# Substitutions in an antibody Fv modeled against a Sphingobium YozE SAM-like fold

The target was a YozE SAM-like fold from Sphingobium, possibly one domain of a larger protein.

Target sequence: MEHAGPAQFAAGKKPPFGQWLIEQDKRTGAIGDLAKHARADRAFPRNGGVKDVWKRLNSIQVESEIYDAMEEAELDYLAL

Starting Fv: VH: QVQLKESGPGLVAPSQSLSITCTVSGFFGIYSKINWVRQPPEKGLEWLGMIAYSGSTAYNSALKSRLSITKDNSKSQVFLKMNSLQTDDTARYYCAMQHRYLPLAYWGQGTLVTVSA VL: NIMMTQSPSSLAVSAGEKVTMSCKSSQSLYDEDDDDDALAWYQQKPGQSPKLLIYWASDRNSGVPDRFTGSGSGTDFTLTINSVQTEDLAVYYCHQTLSGSTFGGGTKLEIK

Computed backbone of the complex, before any changes:
Amino acid sequence: MEHAGPAQFAAGKKPPFGQWLIEQDKRTGAIGDLAKHARADRAFPRNGGVKDVWKRLNSIQVESEIYDAMEEAELDYLAL
Amino acid sequence: QVQLKESGPGLVAPSQSLSITCTVSGFFGIYSKINWVRQPPEKGLEWLGMIAYSGSTAYNSALKSRLSITKDNSKSQVFLKMNSLQTDDTARYYCAMQHRYLPLAYWGQGTLVTVSA
Amino acid sequence: NIMMTQSPSSLAVSAGEKVTMSCKSSQSLYDEDDDDDALAWYQQKPGQSPKLLIYWASDRNSGVPDRFTGSGSGTDFTLTINSVQTEDLAVYYCHQTLSGSTFGGGTKLEIK
Repeated sequence: MEHAGPAQFAAGKKPPFGQWLIEQDKRTGAIGDLAKHARADRAFPRNGGVKDVWKRLNSIQVESEIYDAMEEAELDYLAL
Repeated sequence: QVQLKESGPGLVAPSQSLSITCTVSGFFGIYSKINWVRQPPEKGLEWLGMIAYSGSTAYNSALKSRLSITKDNSKSQVFLKMNSLQTDDTARYYCAMQHRYLPLAYWGQGTLVTVSA
Repeated sequence: NIMMTQSPSSLAVSAGEKVTMSCKSSQSLYDEDDDDDALAWYQQKPGQSPKLLIYWASDRNSGVPDRFTGSGSGTDFTLTINSVQTEDLAVYYCHQTLSGSTFGGGTKLEIK
């Protein structure tokens, strides 16, 4: 029996970056910490793309560690 | 906090080479690009070139033959070398960082370089 | 080889007045990949390093007062200071990053 991936998503489609990121909050490490930060931010662009999330983080002057985590998260997302 | 600091020679004789170091502390990530910008006394800003985290470079075409930008990631340092200095190369030399979707938001204080016979 | 032209080269106004200054590029600054104009504005106060005010033509950088407004598109851009304060004494530079990088010549703002 073969299941190639999640039945909830069409092949080749992925959620908007903002939505994907807030769902990473149970991961350990930098991306998980970033996801928790994003969930706590009521102005976070949950339906936004990568650019929208970068612009949000830039506008609130987040700590260097959050910028590091965001770079990792973008790379993970692009690799999906 | 991202901080940048330039360190240079102060005084240089004509026809000699200039070497300036930009030391980056705090965040220096894969989307970071370090730019060099100079400002002659009482004049405007002139972009010289940049180096990306990957090592890719770009230069001001009018100055390209005299410029070399390199880096040492292990020390978080970026280096500007400029050859064949003349008196009109006297300026304050800045390094500045751009990042993903954010242009030159972080600047050093600049270092004054005087080219005098 | 994008040229950037700012005008006026200098002006003097009284505190509380509205100021506009122009930046024109020799070709469109529209970035197709980011669907936005690659134009920024910087403030340089006497004796200080430049400070980013506006990017993507109209986005205000963090900490920048809302009296500063960027507008325009394509080749024509404007920086507006709605009610000038004495601390706004500076030279203002526009900056393009679509192809290489070019600063405008600057607009010097003095407060009477």

The site was largely helical, with aromatic W54 and Y67 lying between basic K51 and K55 and acidic D68, E71 and E74. Numbering runs sequentially along each chain, and antibody residues are marked heavy or light. All structures and binding outcomes were predicted from models of the complex, not measured. Each candidate was compared with its parent, the best design up to that point.

## Heavy F to Y at position 27

Heavy F27, in CDR-H1, rested against target S64, Y67, D68 and E71. With tyrosine there, predicted binding was improved, and this candidate became the parent. The ring kept most of its packing, and the residue gained hydrogen bonds to E71 and, through backbone, to S64. A hydroxyl plausibly suited the acidic surroundings, but neighbors also shifted: heavy H99 traded E71 for N58 and Y67.

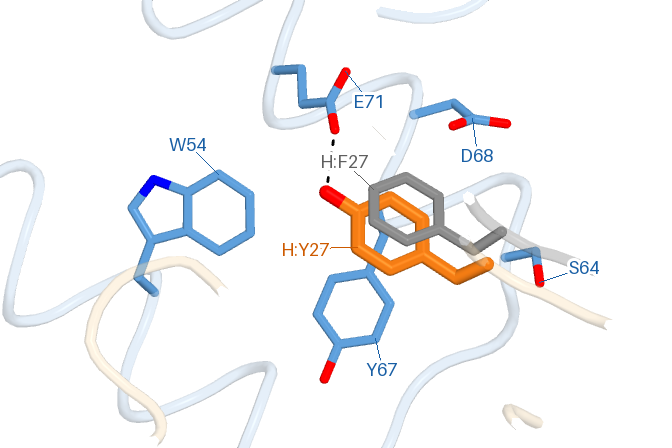
Heavy F to Y at position 27 near target S64, Y67, D68 and E71, with the old side chain gray, the new one orange and target residues blue. Throughout, dashed lines are the polar contacts of just the one model drawn; a bond that most other predictions lack is treated as absent in the text.

## Heavy L to F at position 102

Heavy L102, in CDR-H3, packed against target N58. Predicted affinity fell with phenylalanine. The ring additionally reached W54 and K55, but hydrogen bonds from heavy Y27 to S64 and heavy H99 to N58 disappeared, suggesting that its bulk displaced neighbors.

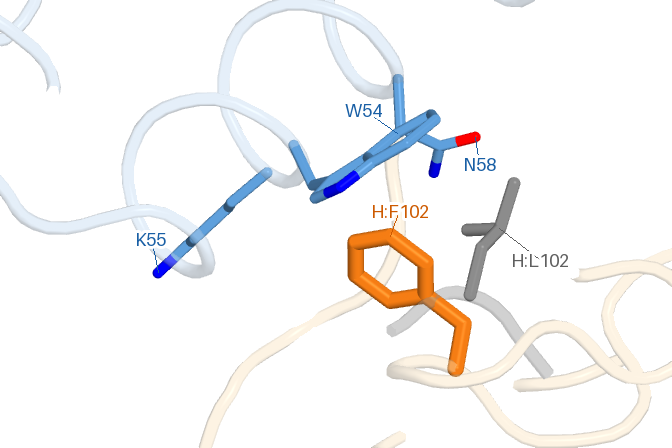
Heavy L to F at position 102, beside target W54, K55 and N58.

## Heavy I to V at position 34

Heavy I34, in CDR-H1, had no lasting target contact. Shortening it left predicted binding unchanged, and the parent was retained. Valine likewise stayed clear of the target.

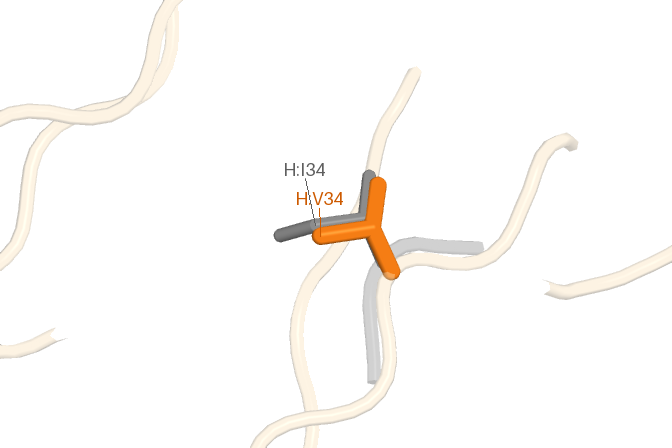
Heavy I to V at position 34, with no target residue close enough to show.

## Heavy R to I at position 100, Y to H at 101 and L to I at 102

Heavy R100 lay against target W54, made a backbone hydrogen bond to N58 and formed a salt bridge with E74. Heavy Y101 touched K51 and W54, and heavy L102 touched N58. The combination was predicted to be harmful. Heavy H101 hydrogen-bonded to E74 and heavy I102 reached W54, but heavy I100 held no steady contact. Losing the arginine was a likely cost, although it was not tested alone.

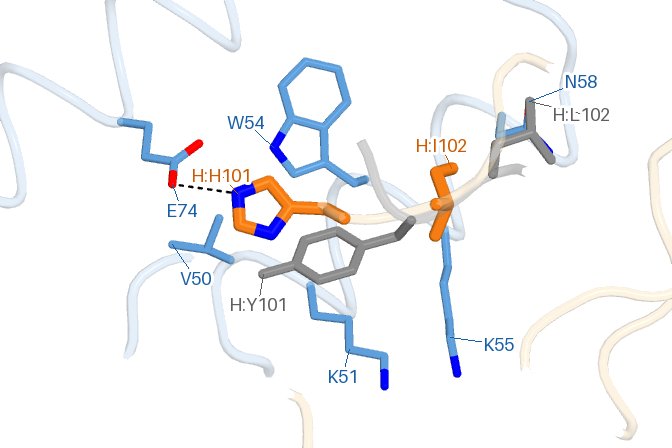
Heavy Y to H at position 101 and L to I at 102, near target V50, W54, N58 and E74.

## Light S to G at position 62

Light S62, in CDR-L2, hydrogen-bonded to the target's S59 backbone and leaned on Q61. Its replacement was predicted to be harmless but brought no gain, so serine stayed. Glycine only grazed those residues, implying that these contacts contributed little.

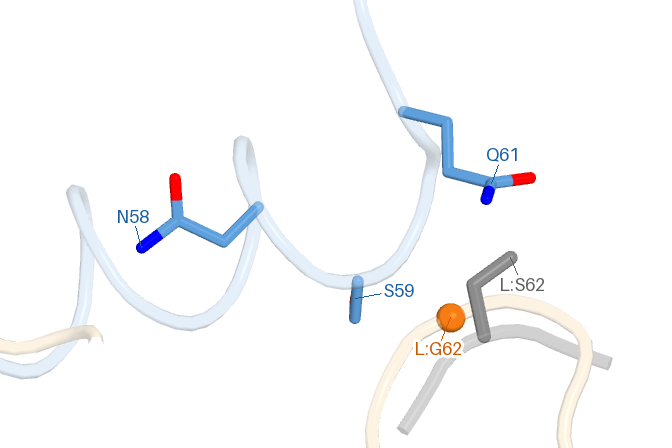
Light S to G at position 62, beside target S59 and Q61.

## Heavy G to D at position 26, H to S at 99 and Y to R at 101

Heavy G26 skimmed target S64, heavy H99 engaged N58 and Y67, and heavy Y101 covered K51 and W54. Predicted binding was greatly reduced, and the Fv could not be placed reliably. Arginine near K51 and K55 may have been repelled, though the substitutions could not be separated.

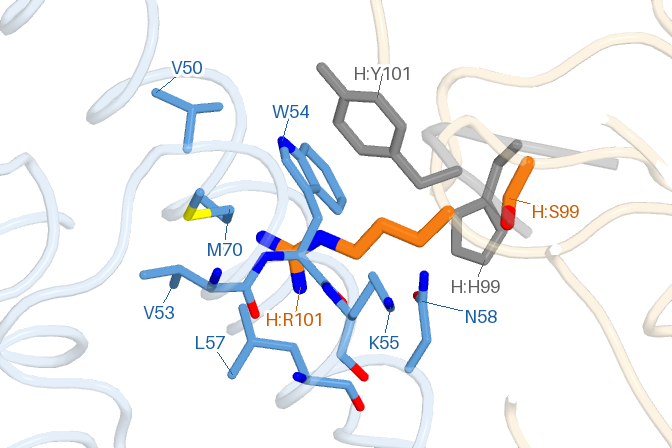
Heavy Y to R at position 101 and H to S at 99, overlaid on the parent's pose near target W54, K55 and N58.

## Heavy I to L at position 30

Heavy I30, in CDR-H1, packed against target E71 and made a backbone hydrogen bond to it. Predicted affinity held steady with leucine, and the parent stood. Both interactions persisted, so the exact branching apparently mattered little.

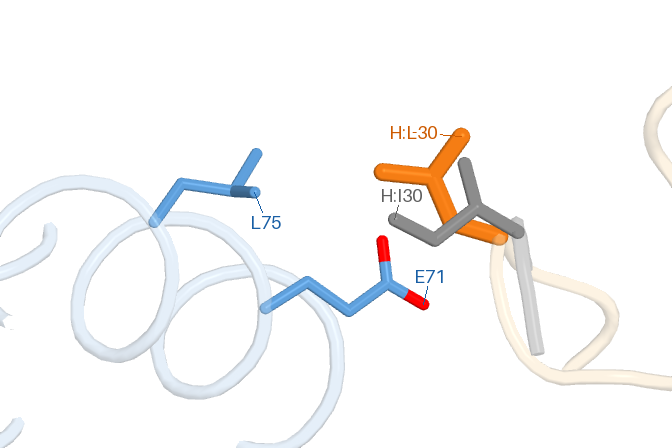
Heavy I to L at position 30, beside target E71 and L75.

## Heavy Y to E at position 27, R to Q at 100 and Y to K at 101

Heavy Y27 contacted target S64, Y67 and E71, while heavy R100 and Y101 shared W54 and reached E74 and K51, respectively. Predicted affinity fell sharply, leaving no trustworthy pose. The candidate gave up aromatic packing and the salt bridge, and probably brought like charges together near E71 and K51.

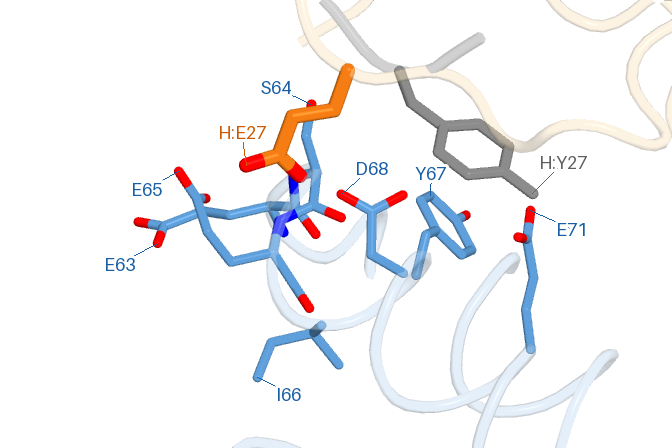
Heavy Y to E at position 27, superimposed on the parent's pose near target S64, Y67, D68 and E71.

## Heavy G to L at position 26, G to N at 29 and I to Y at 30

Heavy G26 and G29 only brushed target S64 and E71, respectively, while heavy I30 held E71. These substitutions were predicted to be very harmful, and the binding orientation became uncertain. Glycine permits backbone angles that other residues resist, so CDR-H1 may have been distorted or crowded.

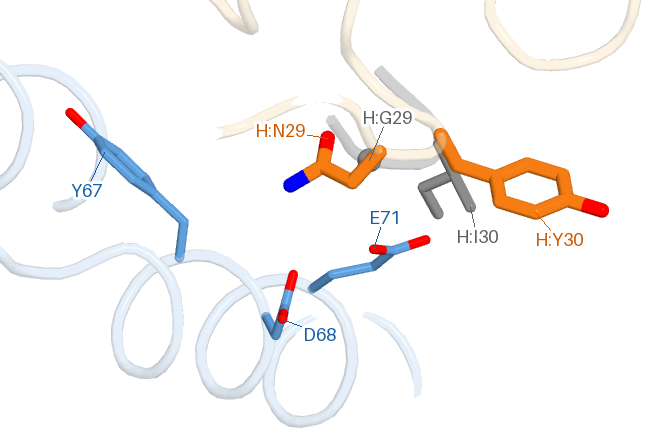
Heavy I to Y at position 30 and G to N at 29, near target Y67, D68 and E71.

## Heavy S to D at position 54, H to G at 99 and Y to F at 101

Heavy S54, in CDR-H2, made no steady contact; heavy H99 touched target N58 and Y67, and heavy Y101 touched K51 and W54. Predicted affinity rose, making this candidate the parent. Heavy F101 kept that packing and added V50, whereas heavy D54 and G99 had no lasting contacts. The less polar ring may have suited V50 and W54, but no single substitution could be credited.

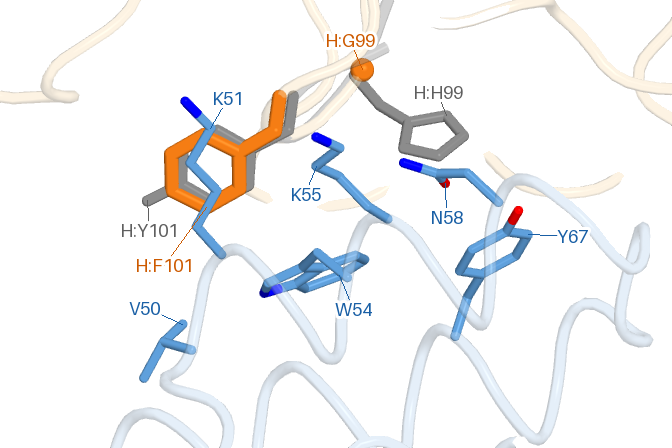
Heavy Y to F at position 101 and H to G at 99, near target V50, K51, W54, N58 and Y67.

## Heavy Y to R at position 27, I to Y at 30 and R to F at 100

Heavy Y27 and I30 both gripped target E71, and heavy R100 paired with E74. Predicted binding was severely reduced, with no dependable placement. Any attraction of heavy R27 to nearby acids apparently failed to offset the lost ring, lost salt bridge or added bulk.

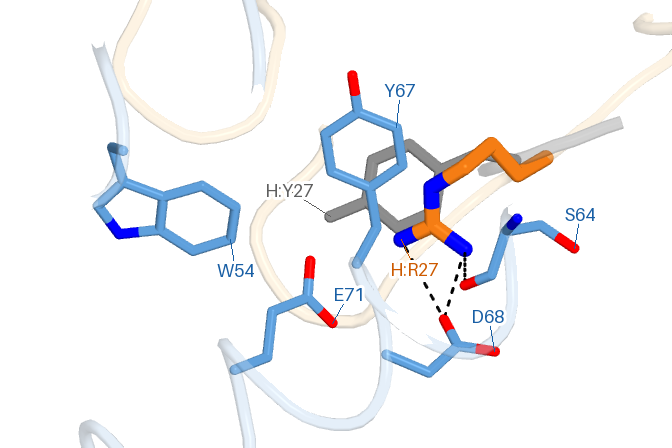
Heavy Y to R at position 27, near target Y67, D68 and E71.

## Heavy I to V at position 34, heavy Q to E at 98 and light W to N at 56

Heavy I34 and Q98 lacked steady target contacts, while light W56, in CDR-L2, lay against K51 and K55. The set was predicted to be helpful and was carried forward. Light N56 merely grazed K55, heavy V34 and E98 stayed off the target, and heavy F101 lost V50, so contacts did not explain the gain. The valine had been neutral alone, pointing tentatively to the other substitutions.

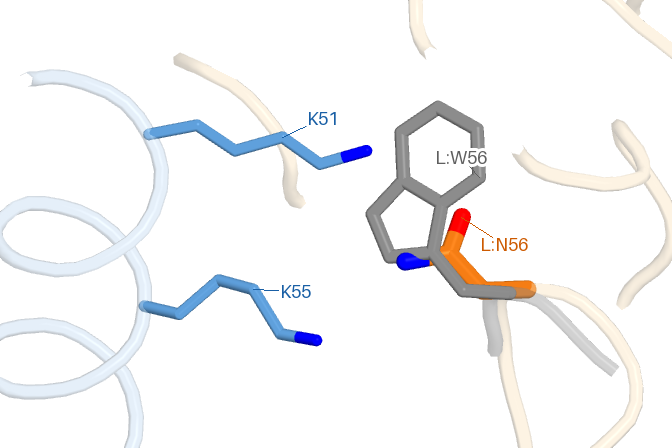
Light W to N at position 56, beside target K51 and K55.

## Heavy Y to A at position 27, R to K at 100 and L to I at 102

Heavy Y27 covered target S64, Y67 and E71, heavy R100 spanned W54, N58 and E74, and heavy L102 met N58. Predicted affinity fell steeply, and the complex could not be modeled confidently. Alanine removed the ring, and lysine, although positive, lacks arginine's flat guanidinium group; either loss could have contributed.

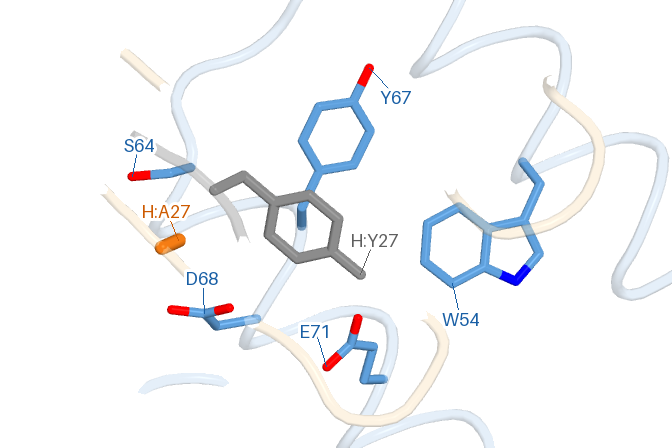
Heavy Y to A at position 27, near target S64, Y67 and E71.

## Heavy Y to R at position 31, F to I at 101 and L to K at 102

Heavy Y31 packed against target W54, E71 and E74 and hydrogen-bonded to E74. Heavy F101 touched K51 and W54, and heavy L102 touched N58. Predicted binding was much reduced, without a credible pose. Stripping aromatic rings from around W54 and adding lysine near K55 were plausible causes.

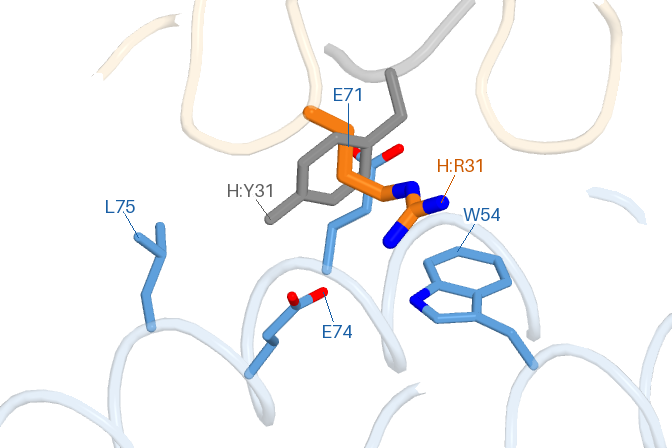
Heavy Y to R at position 31, near target W54, E71 and E74.

## Heavy Y to F at position 27

Heavy Y27 packed against target S64, Y67 and E71 and hydrogen-bonded to E71. On reversion, predicted binding was essentially unchanged, so tyrosine remained. Phenylalanine lost the hydrogen bond but kept the packing and regained D68. The hydroxyl's earlier advantage therefore seemed to depend on the surrounding sequence.

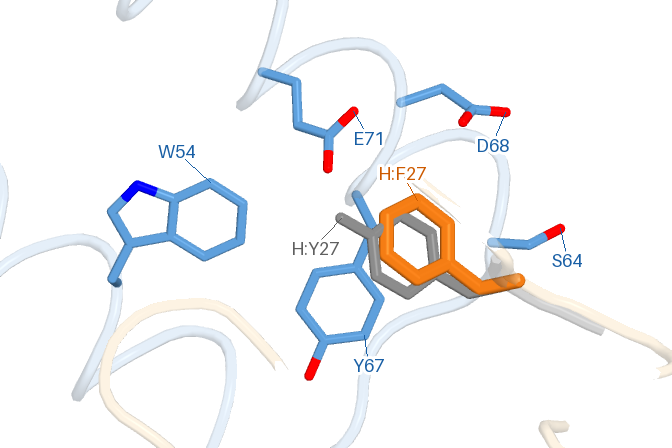
Heavy Y to F at position 27, beside target S64, Y67, D68 and E71.

## What the predictions favored

The best design carried heavy Y27, V34, D54, E98, G99 and F101, with light N56. Its interface was confidently modeled, and its predicted binding far surpassed that of the starting Fv.

Final Fv: VH: QVQLKESGPGLVAPSQSLSITCTVSGYFGIYSKVNWVRQPPEKGLEWLGMIAYDGSTAYNSALKSRLSITKDNSKSQVFLKMNSLQTDDTARYYCAMEGRFLPLAYWGQGTLVTVSA VL: NIMMTQSPSSLAVSAGEKVTMSCKSSQSLYDEDDDDDALAWYQQKPGQSPKLLIYNASDRNSGVPDRFTGSGSGTDFTLTINSVQTEDLAVYYCHQTLSGSTFGGGTKLEIK

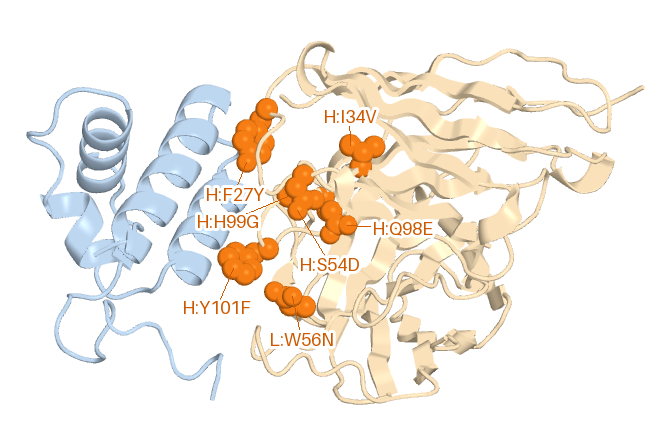
The final complex, with the target pale blue, the binder pale orange and side chains differing from the start as orange spheres.

The predictions favored an aromatic ring at heavy 27 against target Y67 and E71, and isoleucine or leucine at heavy 30. Target W54 was best served by heavy Y31, R100 and an aromatic residue at heavy 101, with Y31 and R100 also engaging E74 and heavy L102 covering N58. Light D34, D36 and D59, never varied, complemented target K51 and K55. The side chains of heavy H99 and light W56 and S62 appeared dispensable.

Phenylalanine at heavy 102 was disfavored on its own. Evidence from combined substitutions, which was less specific, argued against removing the rings at heavy 27, 31 and 101, replacing heavy R100, enlarging heavy 26, 29 and 30, or placing positive charge near the target's lysines.